Researcher: The target is a PadR family transcriptional regulator from Bacillota. Its site combines a stretch of beta sheet with neighbouring helices and loops.

Target sequence: MAKTSNYLFKLDLMILSLLKEKDQYAYELTKEIAEKSKGRIEPKNGTMYPIIYKLIENGYISSNTIIYHNKARVYYHLEPAGKEYLDKIIVEFDELVDCINSFIHKD

The starting minibinder, 77 residues long: SNSDIRIKNPSRKQMIEIIEMYREDKEKELGQPLSKLQEMFMKRAYKAIKNKDDKAAKEYFEMFMNIVAADDAFADQ

A model of the two together, with the target as the first chain:
Amino acid sequence: MAKTSNYLFKLDLMILSLLKEKDQYAYELTKEIAEKSKGRIEPKNGTMYPIIYKLIENGYISSNTIIYHNKARVYYHLEPAGKEYLDKIIVEFDELVDCINSFIHKD
Amino acid sequence: SNSDIRIKNPSRKQMIEIIEMYREDKEKELGQPLSKLQEMFMKRAYKAIKNKDDKAAKEYFEMFMNIVAADDAFADQ
């Protein structure tokens, strides 16, 4: 499993941002990432689950098993610590984009 | 809704009961075996439960449930 920073894709940022809007289960997260990226980012379970479990271990998100009409589903929820982390990494990402743009745009 | 049952940290017993609820429905009511992925994650969850590795048990249990949810969503299309 890659511990390599994949900050160009920023899957942790994408997952946290989606959960900020609502609690979701894993296939919804994968589907929304693929749709919002217009197919450019189609994360597989081998990529998604290590990131999800790292976020859980750090206390940024939690999981719940919800039983409704005899069907069980696992939903993920953004915790307050996760919201604080998300706000921080959004600022860091915007700063990185500004830095890169200064190299790309020759003015 | 107020009719849901919400379990943040299912016990070893609850994880088994939930997996078996799905397995019983599929194998006994529909005559269908678990898929290869469902069976793999079920077996990994059960092994982790037997070894009292609660972190791994919950992770494999959630992976099992996520594959089940994805298969259910696909079948409904």

How do the two meet?

Modeller: The binder's strand pairs with the backbone of target T65 and I67, while its third helix lies across target Y49, Y53 and V74. Every structure and effect here comes from computational prediction, not measurement.

Researcher: What does D25T + I67E do to the binder?

Modeller: Predicted affinity rises, and both substitutions carry forward. In the third helix, binder I67 only grazes target N45, whereas glutamate hydrogen-bonds to target N45 and Y49. Position 25, in the first helix, makes no consistent contact either way. The new bonds are the likelier cause, though neither substitution appears alone.

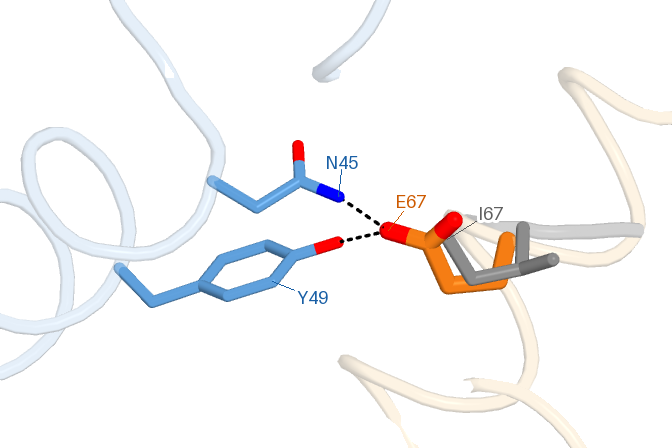
I67E beside target N45 and Y49, with the old side chain gray, the new one orange and target residues blue. In every panel, a dashed line is a polar contact in that particular model; the text follows the consensus of the predictions, so the two can differ.

Researcher: And M65R, in the third helix?

Modeller: It ranks far worse than the best design so far. Methionine rests against target A72 and V74, and with arginine the binder cannot be placed reliably. That nonpolar patch probably offers nothing to compensate for burying a charge.

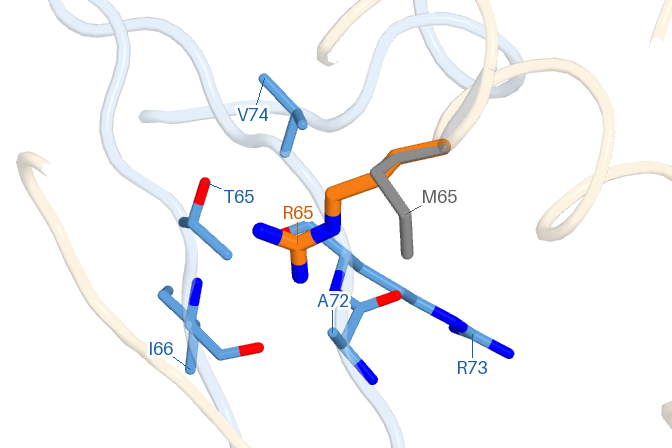
M65R laid onto the earlier pose, near target A72, R73 and V74.

Researcher: What about R6N + E59Q?

Modeller: The ranking is about the same, so neither is kept. Strand residue 6 trades target I66 for N64, and helix residue 59 lies against target Y53 with or without its charge. Neither original charge appears essential.

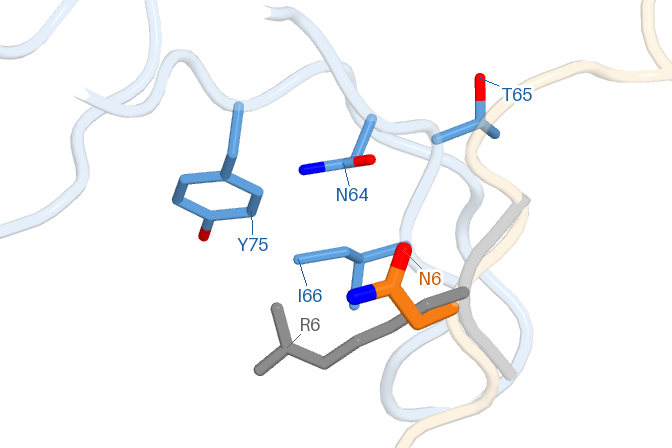
R6N with target N64, T65 and I66.

Researcher: How does D4P + E62R fare?

Modeller: Predicted affinity falls sharply. Binder D4, in the opening loop, touches target I66 and Y68, while binder E62, in the third helix, hydrogen-bonds to target Y53 and S63. The variant has no dependable placement, and this pair alone cannot show which substitution is responsible.

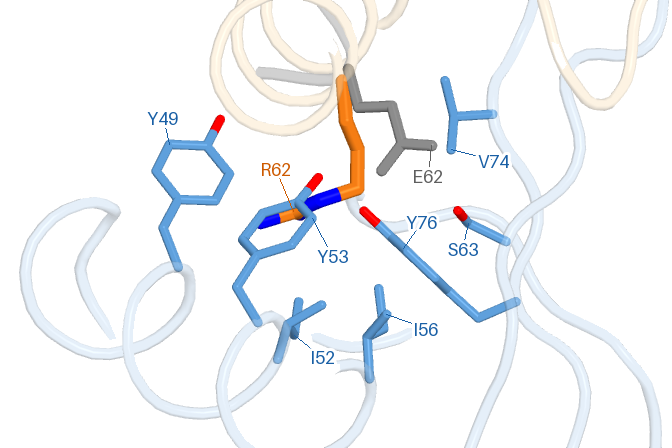
E62R laid onto the earlier pose, among target Y53, S63 and V74.

Researcher: What happens with E62W?

Modeller: That design ranks far worse, and its position on the target is uncertain. Glutamate accepts hydrogen bonds from the target Y53 and S63 hydroxyls while fitting against target V74. Tryptophan's bulky ring is probably unable to reproduce that arrangement.

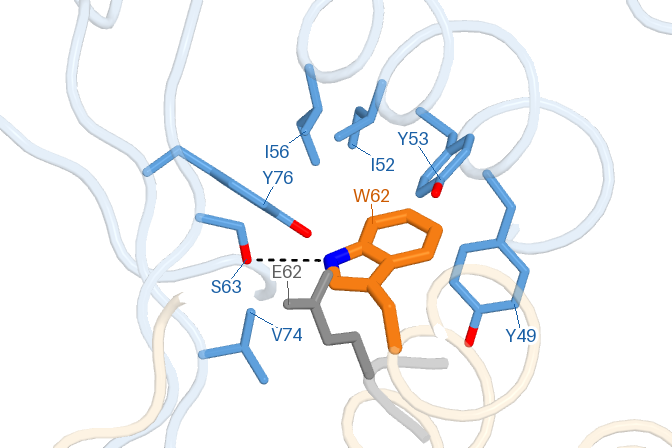
E62W with target Y53, S63 and V74.

Researcher: And E62Y?

Modeller: Predicted affinity falls steeply. No trustworthy arrangement emerges, so there are no new contacts to read. Tyrosine has a hydroxyl, but its rigid ring may hold it poorly for the bonds glutamate makes with target Y53 and S63.

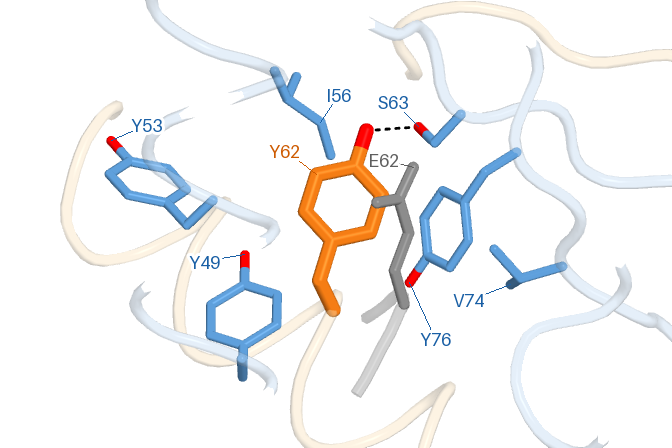
E62Y with target Y53, S63 and V74.

Researcher: What does I18Y + M63A give?

Modeller: It ranks worse. In the first helix, I18 only brushes the target, whereas tyrosine reaches target I67 and K71 and bonds to the backbone of target N70 and A72. In the third, alanine gives up methionine's packing against target Y49 and Y53, making a backbone hydrogen bond to Y49 instead. The binder shifts, and its I5 loses the pairing with target I67. Those losses may outweigh the gains, but either substitution could be responsible.

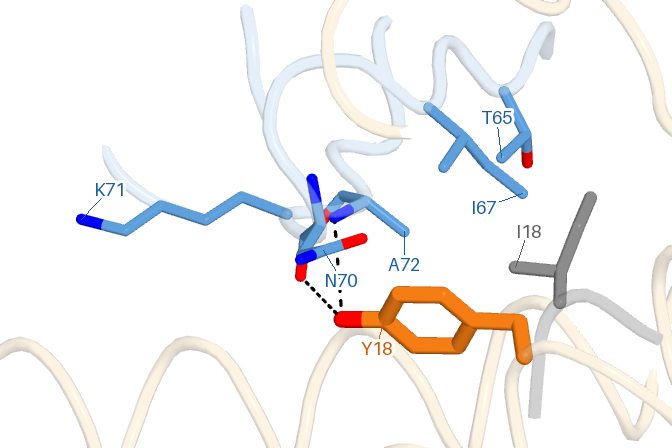
I18Y with target I67, N70, K71 and A72.

Researcher: What about D4P alone?

Modeller: Predicted affinity rises greatly, making this the best design so far. Proline keeps the contact with target Y68 and loses that with target I66, so contacts do not explain the gain. It may stiffen the loop leading into the binder's strand. This also points to E62R as the damaging half of the earlier pair.

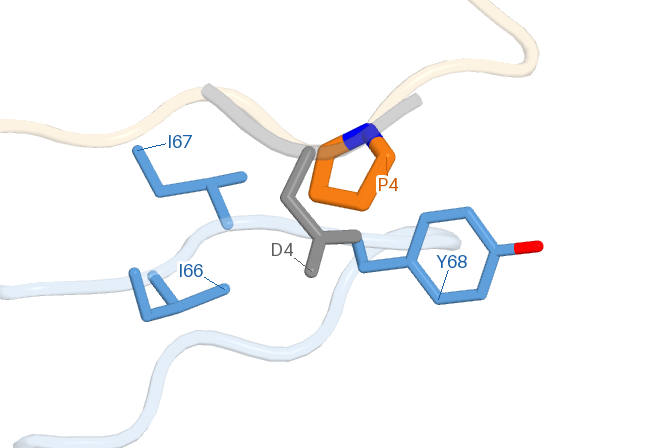
D4P with target I66, I67 and Y68.

Researcher: How does M63Y + E67N compare?

Modeller: It ranks far worse. Tyrosine still lies against target Y49 and Y53, as methionine does, but the shorter asparagine loses glutamate's hydrogen bonds to target N45 and Y49. That loss is a plausible cause, although the bulkier ring at 63 could contribute.

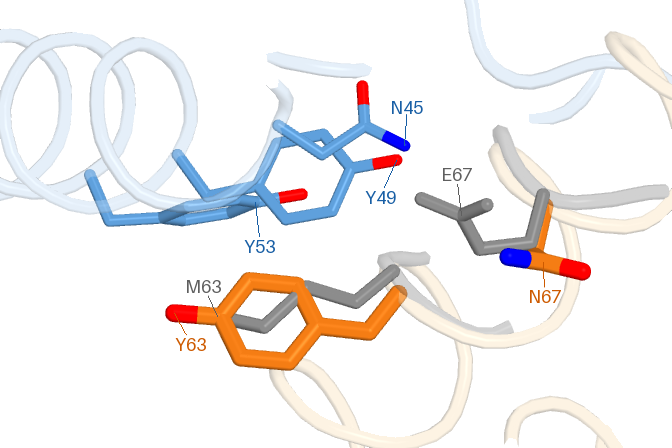
M63Y + E67N with target N45, Y49 and Y53.

Researcher: And Y22Q, in the first helix?

Modeller: This ranks better and carries forward. Glutamine preserves tyrosine's hydrogen bond to the backbone of target A72 and also nestles against that residue. Binder I18 and M21 gain contact with target I67, suggesting that the slimmer side chain lets the helix settle closer.

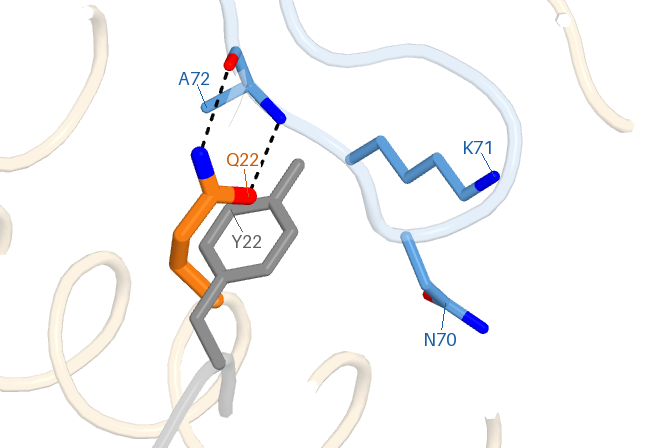
Y22Q with target N70, K71 and A72.

Researcher: What does E62Y do in this background?

Modeller: Predicted affinity again falls a long way. Here tyrosine fits against target Y53, S63 and V74 and bonds to S63, but glutamate's bond to target Y53 is missing. Binder F41 and F61 also lose contacts, while others form. Filling this space is apparently no replacement for glutamate's polar fit.

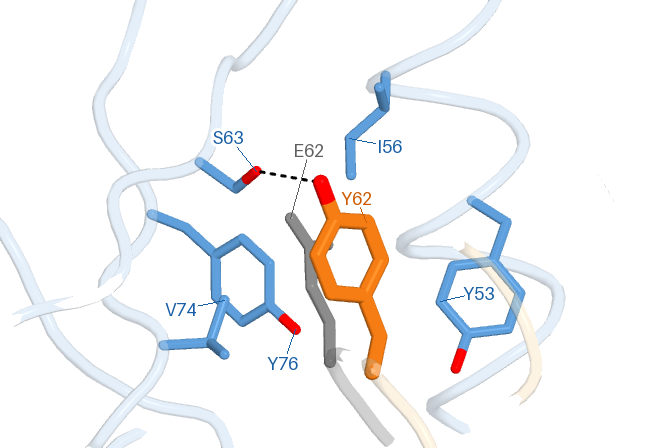
E62Y among target Y53, I56, S63, V74 and Y76.

Researcher: What about F61A, next door?

Modeller: The ranking holds about level, and phenylalanine stays. Alanine gives up the ring's contact with target T65, while binder M21 picks up target A72. The ring's contact seems dispensable.

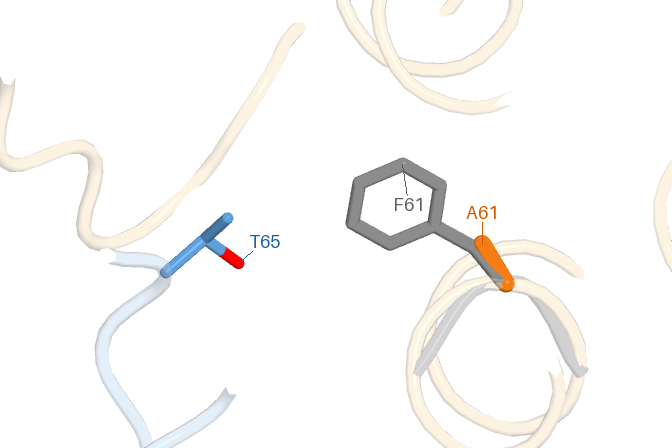
F61A beside target T65.

Researcher: And I7S, in the strand?

Modeller: Predicted affinity falls. The backbone bond to target T65 survives, and the scattered contact changes elsewhere give no clear explanation. Isoleucine favors strand geometry more than serine does, so it may hold this segment in shape.

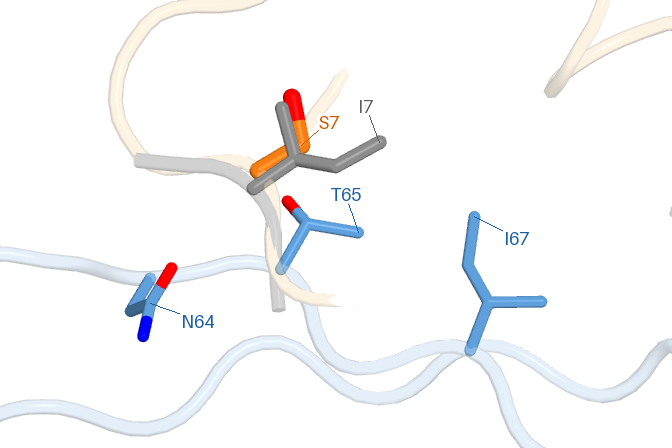
I7S with target N64, T65 and I67.

Researcher: How about F74K, in the fourth helix?

Modeller: There is little change in predicted affinity, and it is not adopted. Phenylalanine touches target K71 and bonds to it through the backbone, whereas lysine lies against target Y27. This end of the binder seems to tolerate either arrangement.

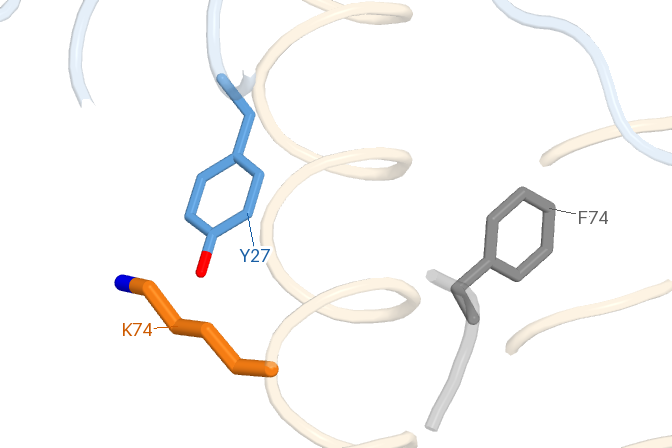
F74K near target Y27, with the old binder laid onto the new pose.

Researcher: What comes of E62N?

Modeller: It ranks worse. Asparagine still touches target V74 but loses the hydrogen bonds to target Y53 and S63. Polarity alone appears insufficient, so glutamate's reach, its charge or both probably matter.

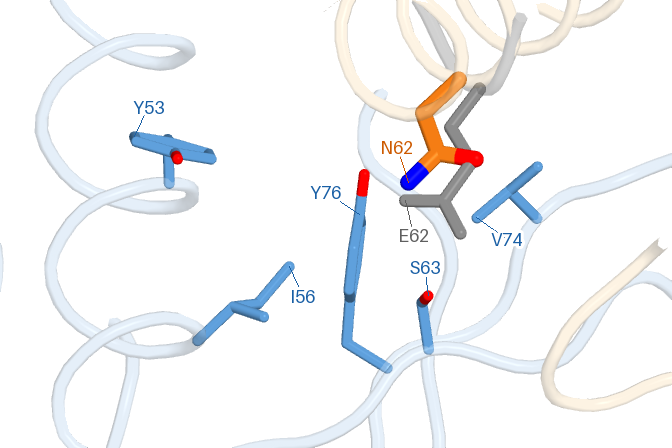
E62N with target Y53, S63 and V74.

Researcher: And K8T, in the loop after the strand?

Modeller: Predicted affinity is essentially unchanged, so lysine remains. Threonine replaces packing against target N64 with a hydrogen bond to it, seemingly an even trade.

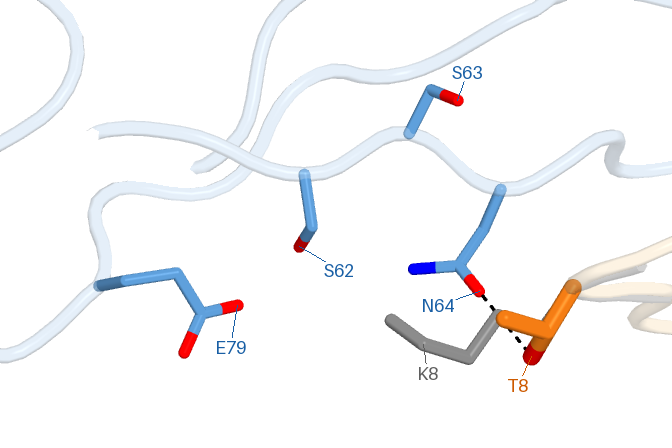
K8T with target S62, S63, N64 and E79.

Researcher: Which design ranks best overall?

Modeller: The one carrying D4P + Y22Q + D25T + I67E, which ranks far better than the start and has a confidently predicted interface.

Its sequence: SNSPIRIKNPSRKQMIEIIEMQRETKEKELGQPLSKLQEMFMKRAYKAIKNKDDKAAKEYFEMFMNEVAADDAFADQ

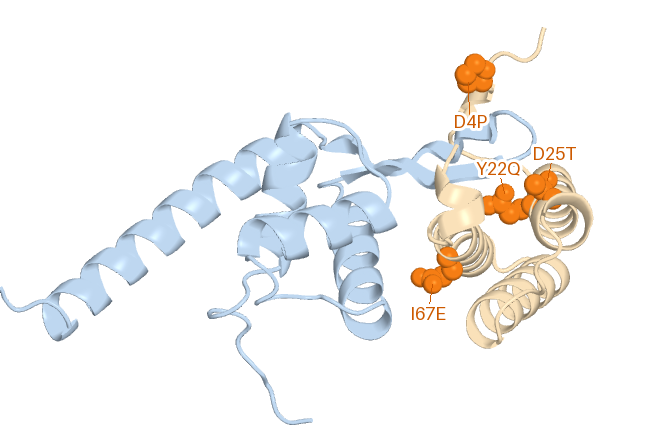
The final complex, with the target pale blue, the binder pale orange and side chains that differ from the start as orange spheres.

Researcher: So what does this target want from a binder?

Modeller: The predictions favor a third helix that combines polar reach with nonpolar packing. Binder E62 bonds to target Y53 and S63 and outranks every replacement tried. Binder E67 bonds to target N45 and Y49, and binder M63 lies against target Y49 and Y53, though the evidence for both comes from paired substitutions. Binder M65 covers target A72 and V74.

Around the strand that pairs with target T65 and I67, they favor proline at binder position 4 and isoleucine at 7. In the first helix, glutamine at 22 suits the backbone of target A72. Binder T25 bonds to the backbone of target N70 in the final design, but its own contribution is unknown.

Binder positions 6, 8, 59, 61 and 74 appear to tolerate the substitutions tried. The predictions argue against arginine at 65, serine at 7, and an aromatic, shorter or probably positive side chain at 62.